# Side-chain replacements in a minibinder for an Asp23/Gls24 family protein

The target was an Asp23/Gls24 family envelope stress response protein from Pseudonocardiaceae.

Target sequence: MTGAAVAEERGTLEIAHAVVRKVAEHAADRVDGTERVPRRVPGIGSGPRGASVKVSGHGNDVDLALELALRYPAAVGEVVERVRTAVTDEVERITSYRVRALDVTVSALVAQTRARVS

Starting binder sequence: MKKLLIEIIIIEPKNKNEPTKVRIKITLEKDGEKDIFELNMFGFKRDKKGKLVFPKPIEGQAKKALNFAIDFANEKFKMKDKKGLKIKLILEED

All structures and binding effects described here were computed, not measured.

## The binder's third strand and nearby loop

The first mutant changed proline 57 to glycine, at a binder loop position with no steady target contact. Introducing this replacement lowered the predicted affinity, so the starting binder remained the working design. The mutant could not be placed reliably on the target. Glycine may have loosened the loop, at a cost in this particular sequence.

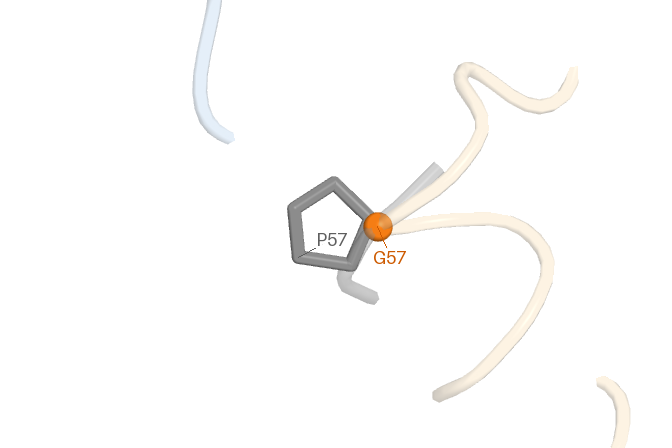
Proline 57 to glycine, overlaid on the earlier pose, with the old side chain gray and the new residue orange; target residues, blue in close-ups, are too distant to appear. Only one of the repeated predictions is pictured each time, with dashes for its possible hydrogen bonds; a bond that most other predictions lack is treated as absent in the text.

The next replacement was phenylalanine 37 to glutamine, in the binder's third strand, where the ring had rested against the target's Val19 and Lys22. With glutamine, the binder was predicted to grip the target worse. Its position became uncertain, plausibly because a polar amide covers valine and the hydrocarbon stem of lysine less well than a ring does.

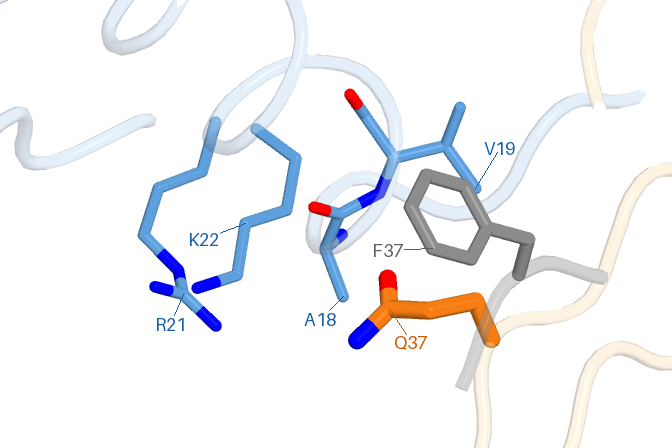
Phenylalanine 37 to glutamine, overlaid on the earlier pose beside target Ala18, Val19, Arg21 and Lys22.

A double mutant combined aspartate 35 to serine with asparagine 40 to serine. Asp35 had lain against target Lys22 in a salt bridge, while Asn40 shared a backbone hydrogen bond with target Glu14. The pair made the binder bind worse in the prediction, and no dependable arrangement emerged. Losing the charge may have mattered, but the two effects could not be separated.

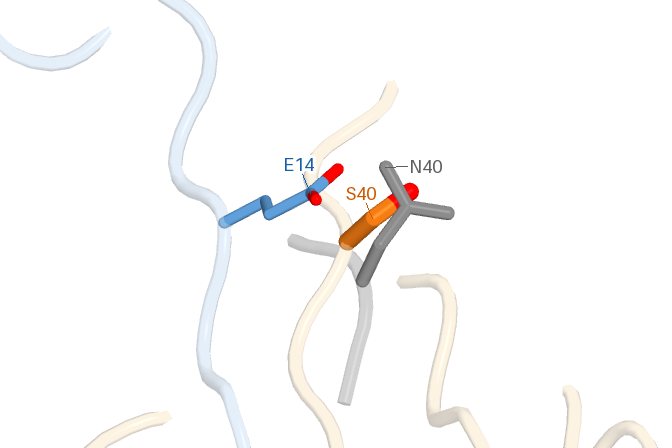
Asparagine 40 to serine, overlaid on the earlier pose beside target Glu14.

Asparagine 40 to histidine was then examined alone, at the same backbone link to target Glu14. Predicted binding was diminished by it, and the geometry of the complex was left in doubt. Histidine can make the same backbone bond, so the old contact did not explain the loss.

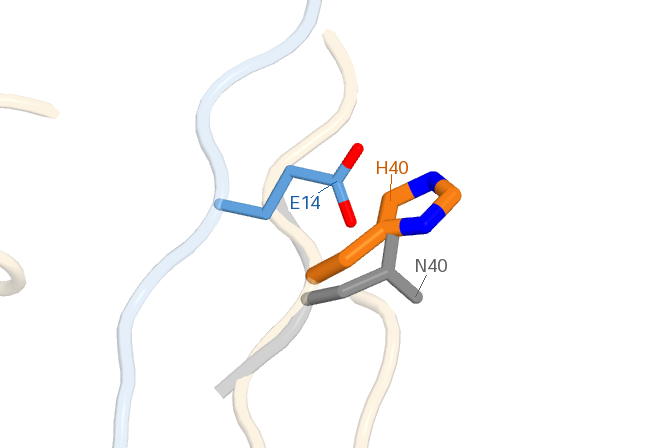
Asparagine 40 to histidine, beside target Glu14.

Glutamate 33 to threonine altered a strand residue that had formed a salt bridge with Arg39, in a target loop. Introducing threonine reduced the computed affinity and left no trustworthy placement. A short, neutral side chain probably could not stand in for the acid that had reached the arginine.

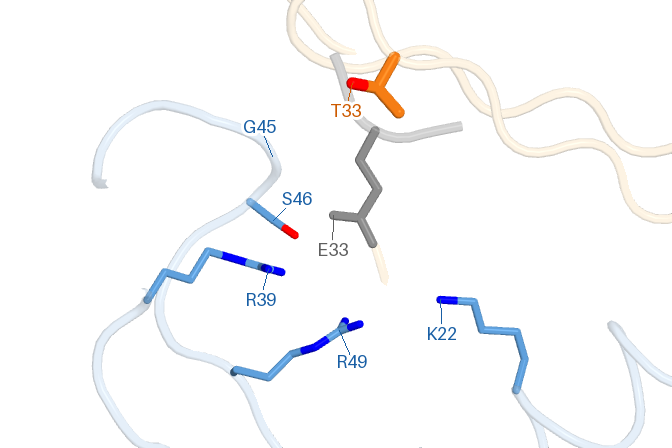
Glutamate 33 to threonine, overlaid on the earlier pose near target Lys22, Arg39, Gly45 and Arg49.

Glutamate 38 to valine changed a residue whose backbone was hydrogen-bonded to that of target Ala16. With valine, the binder was expected to hold the target less well, and its contacts could not be assigned with confidence. Valine generally suits strands, so the cause was unclear.

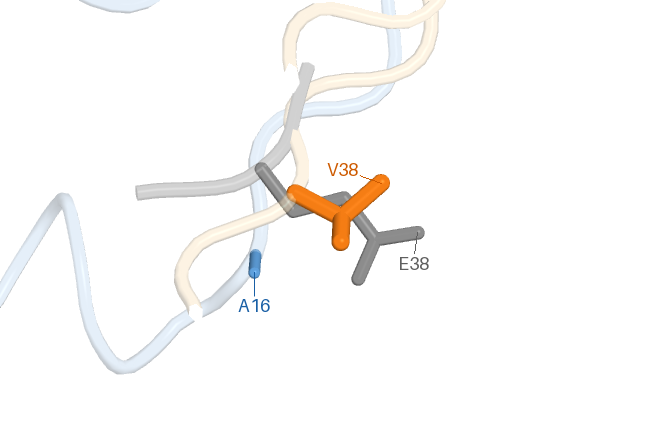
Glutamate 38 to valine, overlaid on the earlier pose beside target Ala16.

## The binder's helix

Glutamine 61 to leucine replaced a helix residue that had touched target Leu13, Thr95 and Ser96 and hydrogen-bonded to the backbone of Arg93 and Ile94. The replacement made for poorer predicted binding, and the starting sequence was again retained. No reliable complex was obtained. Leucine's side chain cannot form hydrogen bonds, which suggested that the amide helped anchor the binder at the end of this target helix.

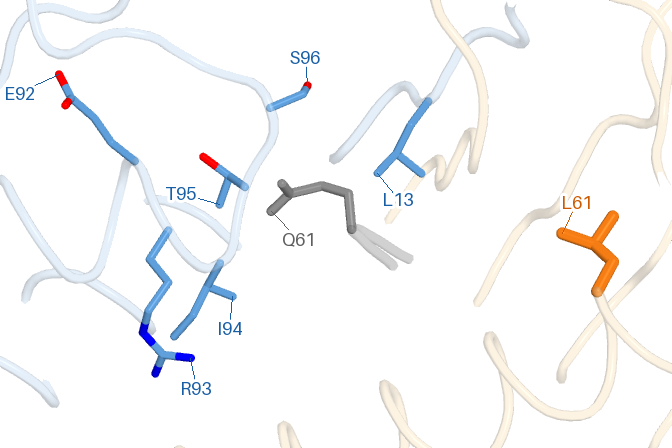
Glutamine 61 to leucine, overlaid on the earlier pose near target Leu13, Arg93, Ile94, Thr95 and Ser96.

Next came alanine 69 to isoleucine, at a helix position with no consistent target contact. Modelled binding was enhanced by it, and this mutant became the working design. Ile69 made no steady contact either, while binder Asp35 and Pro55 lost their packing against target Lys22 and Arg10, respectively. The contacts did not explain the gain, though a larger hydrophobic residue may have firmed up the binder's own fold.

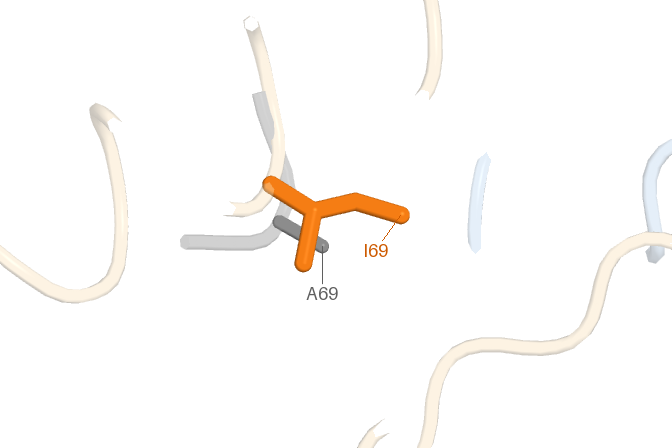
Alanine 69 to isoleucine, with no target residue near enough to be drawn.

## Across the strand, loop and helix

Glutamate 38 to tryptophan revisited the strand position paired with the backbone of target Ala16. Introducing tryptophan into this working design lowered its predicted affinity. The backbone bond survived and binder Phe42 gained contact with target Glu14, but the salt bridge from binder Asp35 to target Lys22 disappeared. In this setting, the large ring apparently found no packing to offset that loss.

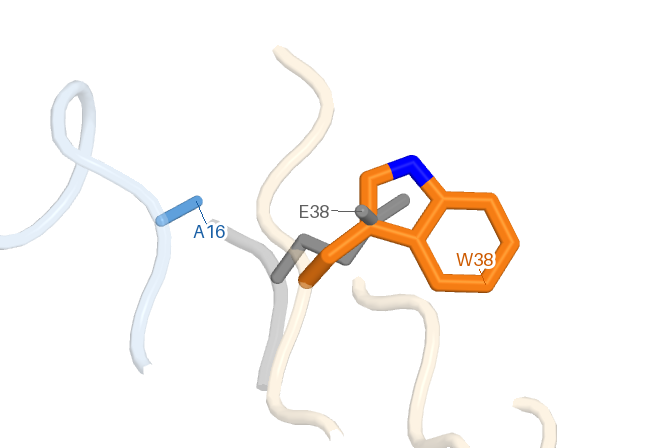
Glutamate 38 to tryptophan, beside target Ala16.

Aspartate 35 to alanine was paired with proline 55 to alanine. The aspartate had supplied that salt bridge to Lys22, and the loop proline had sat against target Gly11. With both replacements, the binder was predicted to grip far worse and had no well-defined position. Losing a charge pair, a rigid loop contact or both could have been responsible.

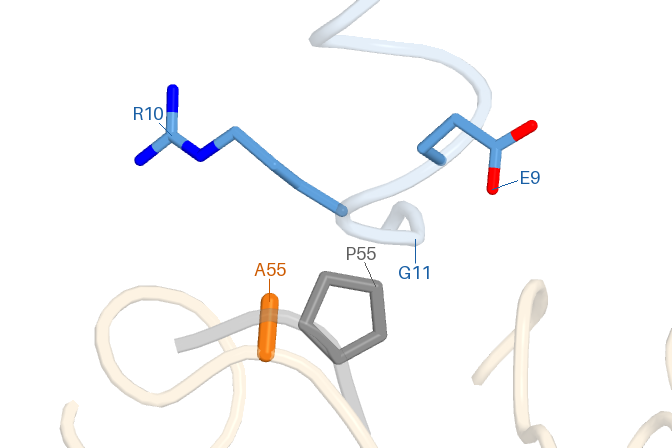
Proline 55 to alanine, near target Glu9, Arg10 and Gly11.

Phenylalanine 68 to glutamine exchanged a ring on the binder's helix that had nestled among target Lys22, Val23, His26 and Ile94. The change made computed binding far worse, with no convincing placement. These helical target residues probably offered a largely nonpolar seat that a smaller, polar side chain could not fill.

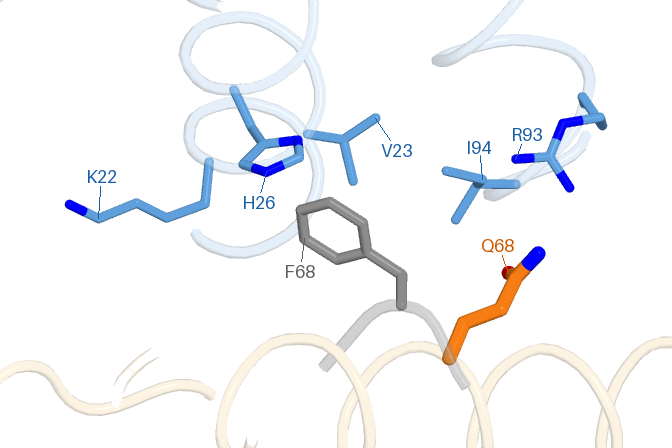
Phenylalanine 68 to glutamine, overlaid on the earlier pose among target Lys22, Val23, His26 and Ile94.

Glutamate 38 to aspartate and proline 57 to glycine were examined together. Glu38 had its backbone bond to target Ala16, and Pro57 by now leaned on target Glu9. Predicted binding was enhanced, and both replacements entered the working design.

Asp38 kept the backbone bond, Gly57 only grazed target Arg10, and binder Ala62 lost contact with target Leu13. Binder Lys56 gained a backbone hydrogen bond to target Gly11, perhaps because the loop could bend more freely. Yet glycine alone had been unfavorable in the starting binder, so any benefit from it seemed to depend on the surrounding sequence, and neither replacement could be credited alone.

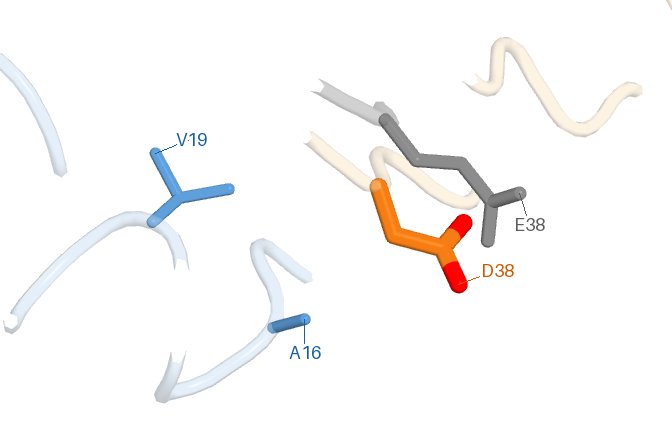
Glutamate 38 to aspartate, near target Ala16 and Val19.

Methionine 41 to isoleucine changed a strand residue that had packed against target Leu13. Introducing isoleucine kept the predicted affinity about the same, and methionine stayed. Ile41 only brushed target Thr12 and Leu13, suggesting that this position tolerated some variation in hydrophobic shape.

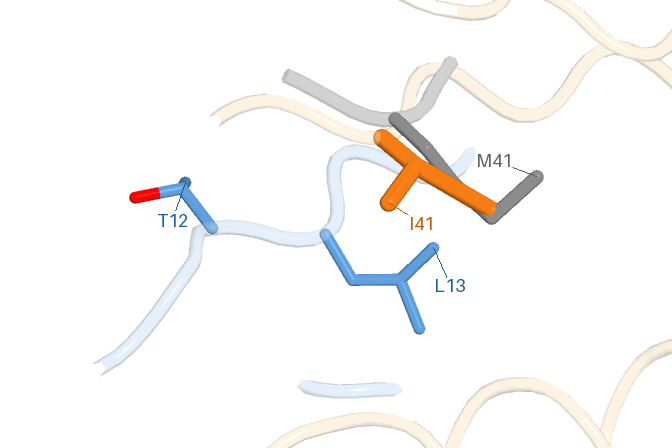
Methionine 41 to isoleucine, beside target Thr12 and Leu13.

Phenylalanine 42 to asparagine replaced a residue that had lain across target Thr12 and Glu14 and shared a backbone hydrogen bond with Thr12. With asparagine, the binder gripped better in the prediction, and the replacement was carried forward. Only the backbone bond remained, so added contact was not the explanation. A polar side chain may simply have been better suited to these polar neighbors.

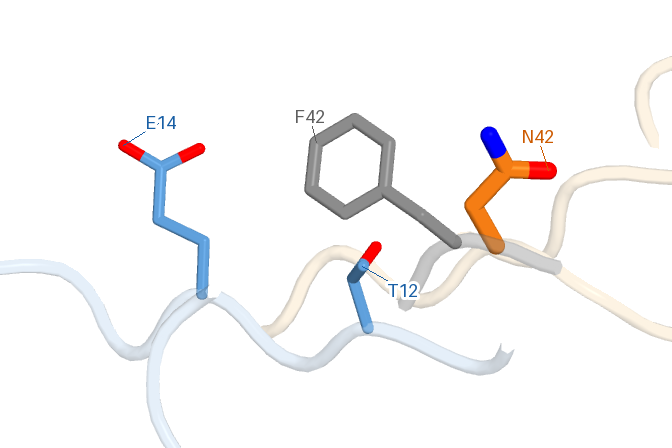
Phenylalanine 42 to asparagine, beside target Thr12 and Glu14.

In the helix, phenylalanine 72 to asparagine replaced a ring that had touched target His26. This made the binder bind worse by prediction, so phenylalanine was kept. Asn72 found no lasting partner, binder Glu75 lost its hydrogen bond to His26, and binder Asp35 no longer packed against target Lys22. Binder Ala62 and Ile69 gained contacts with target Leu13 and Val19, respectively, but these apparently did not make up for the ring.

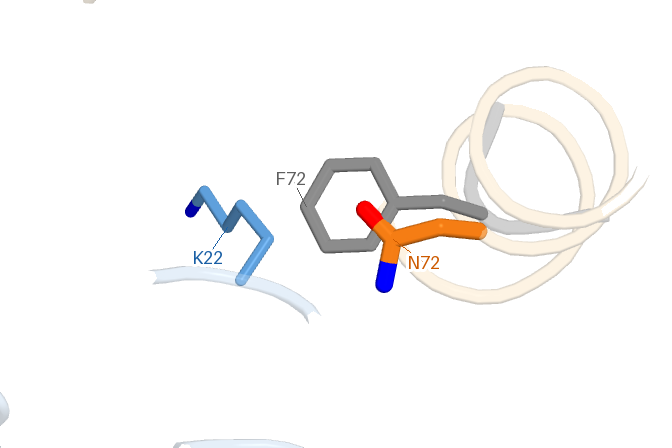
Phenylalanine 72 to asparagine near target Lys22, with the earlier binder overlaid on the new pose.

Aspartate 38 to tryptophan was examined next, where aspartate's only contact had been the backbone bond to target Ala16. Computed binding was enhanced, and the mutant became the working design. Trp38 preserved that bond and spread over target Glu14, Ile15 and Ala16. Binder Phe37, Ala62 and Ile69 gained contacts with target Ala18, Leu13 and Val19, respectively, although binder Asp35 lost its packing against target Lys22.

Tryptophan had been unfavorable here earlier, when it replaced glutamate and the binder still carried Pro57 and Phe42. The intervening replacements may have let the ring settle against the target strand.

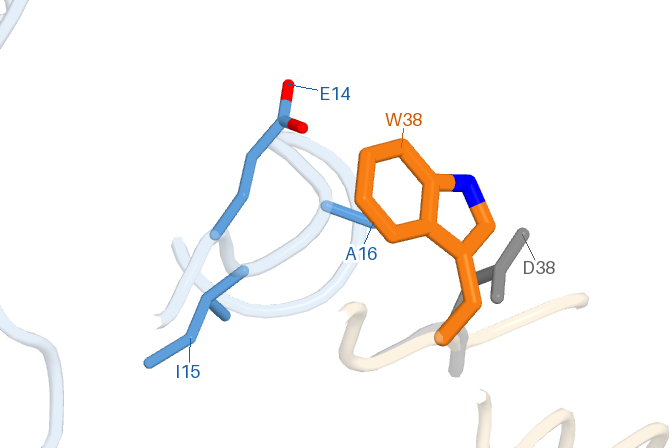
Aspartate 38 to tryptophan, beside target Glu14, Ile15 and Ala16.

Another double mutant combined asparagine 42 to phenylalanine with glutamine 61 to arginine. Asn42 had bonded to the backbone of target Thr12. Gln61 had touched target Leu13, Thr95 and Ser96 and hydrogen-bonded to the backbone of Arg93, Ile94 and Thr95. Introducing the pair lowered the expected affinity, and neither was kept.

Phe42 retained the backbone bond and rested on Thr12. Arg61 still touched Leu13 and Ser96 and bonded to Thr95 and Ser96, but no longer to Arg93 or Ile94. Binder Leu39, Asn40 and Lys64 gained contacts with target Ile15, Glu14 and Ile94, respectively, while Trp38 lost its packing. That echoed the earlier mutant holding both Trp38 and Phe42, hinting that the rings were poor companions, although arginine could equally have caused the decline.

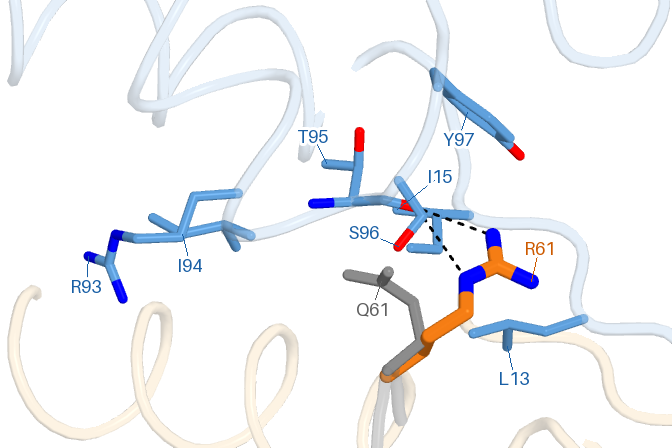
Glutamine 61 to arginine, near target Leu13, Arg93, Ile94, Thr95 and Ser96.

Phenylalanine 37 to proline came together with phenylalanine 68 to glutamate. The first ring had covered target Ala18, Val19 and Lys22, and the second Lys22, Val23, His26 and Ile94. With these replacements, the predicted grip was far worse, and no credible complex emerged. Proline may have distorted the strand, and glutamate would have brought a charge into a largely nonpolar site, but their shares of the loss were unknown.

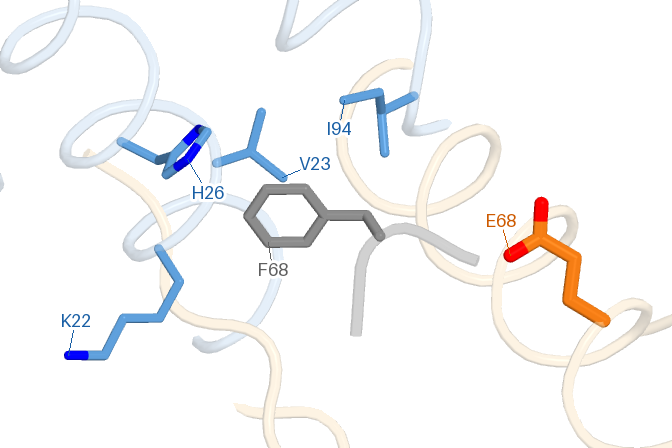
Phenylalanine 68 to glutamate, overlaid on the earlier pose among target Lys22, Val23, His26 and Ile94.

Asparagine 42 to histidine again changed the residue paired with the backbone of target Thr12. It made no appreciable difference to predicted binding, and asparagine stayed. His42 formed the same backbone bond, consistent with a site where either polar side chain would serve.

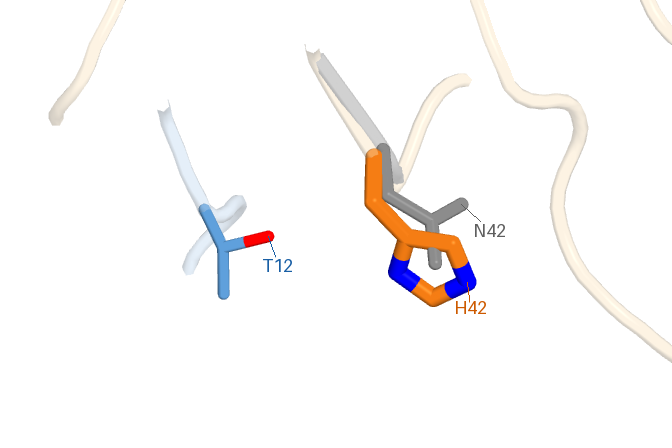
Asparagine 42 to histidine, beside target Thr12.

## The interface as a whole

The best design differed from the start by glutamate 38 to tryptophan, phenylalanine 42 to asparagine, proline 57 to glycine and alanine 69 to isoleucine. It was predicted to bind far better than the starting binder, with a confidently modelled interface.

Final binder sequence: MKKLLIEIIIIEPKNKNEPTKVRIKITLEKDGEKDIFWLNMNGFKRDKKGKLVFPKGIEGQAKKALNFIIDFANEKFKMKDKKGLKIKLILEED

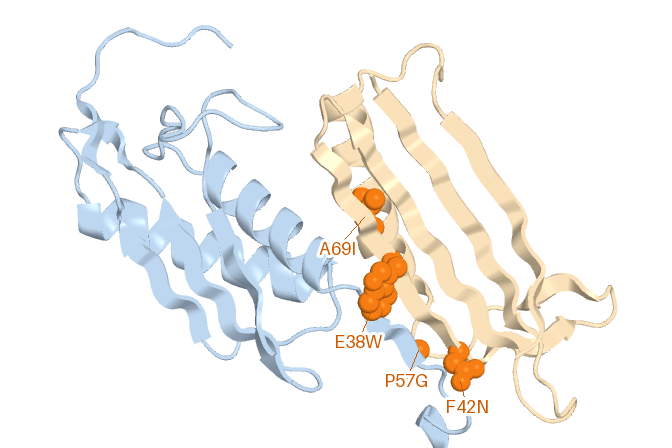
The whole final complex, with the target pale blue, the binder pale orange and side chains that differ from the start as orange spheres.

The predictions favored a binder that paired backbone to backbone with the target, joining binder positions 38, 40, 42 and 56 to target Ala16, Glu14, Thr12 and Gly11. Beside this pairing, binder Leu39, Met41, Ile58 and Ala62 gathered around target Leu13, with isoleucine tolerated at 41. Phenylalanines at binder positions 37, 68 and 72 were preferred against the target helix bearing Lys22, joined by hydrophobic Ile69, while Gln61 supplied hydrogen bonds to the target backbone from Arg93 to Thr95. Position 42 did best with asparagine or histidine, and tryptophan at 38 was favored only once Asn42 and Gly57 were present.

The predictions argued against polar or charged replacements for those three phenylalanines, especially Phe68, and against leucine at 61. They also favored keeping acids at binder positions 33 and 35, near the target's basic residues, although Asp35 was only ever replaced alongside another residue.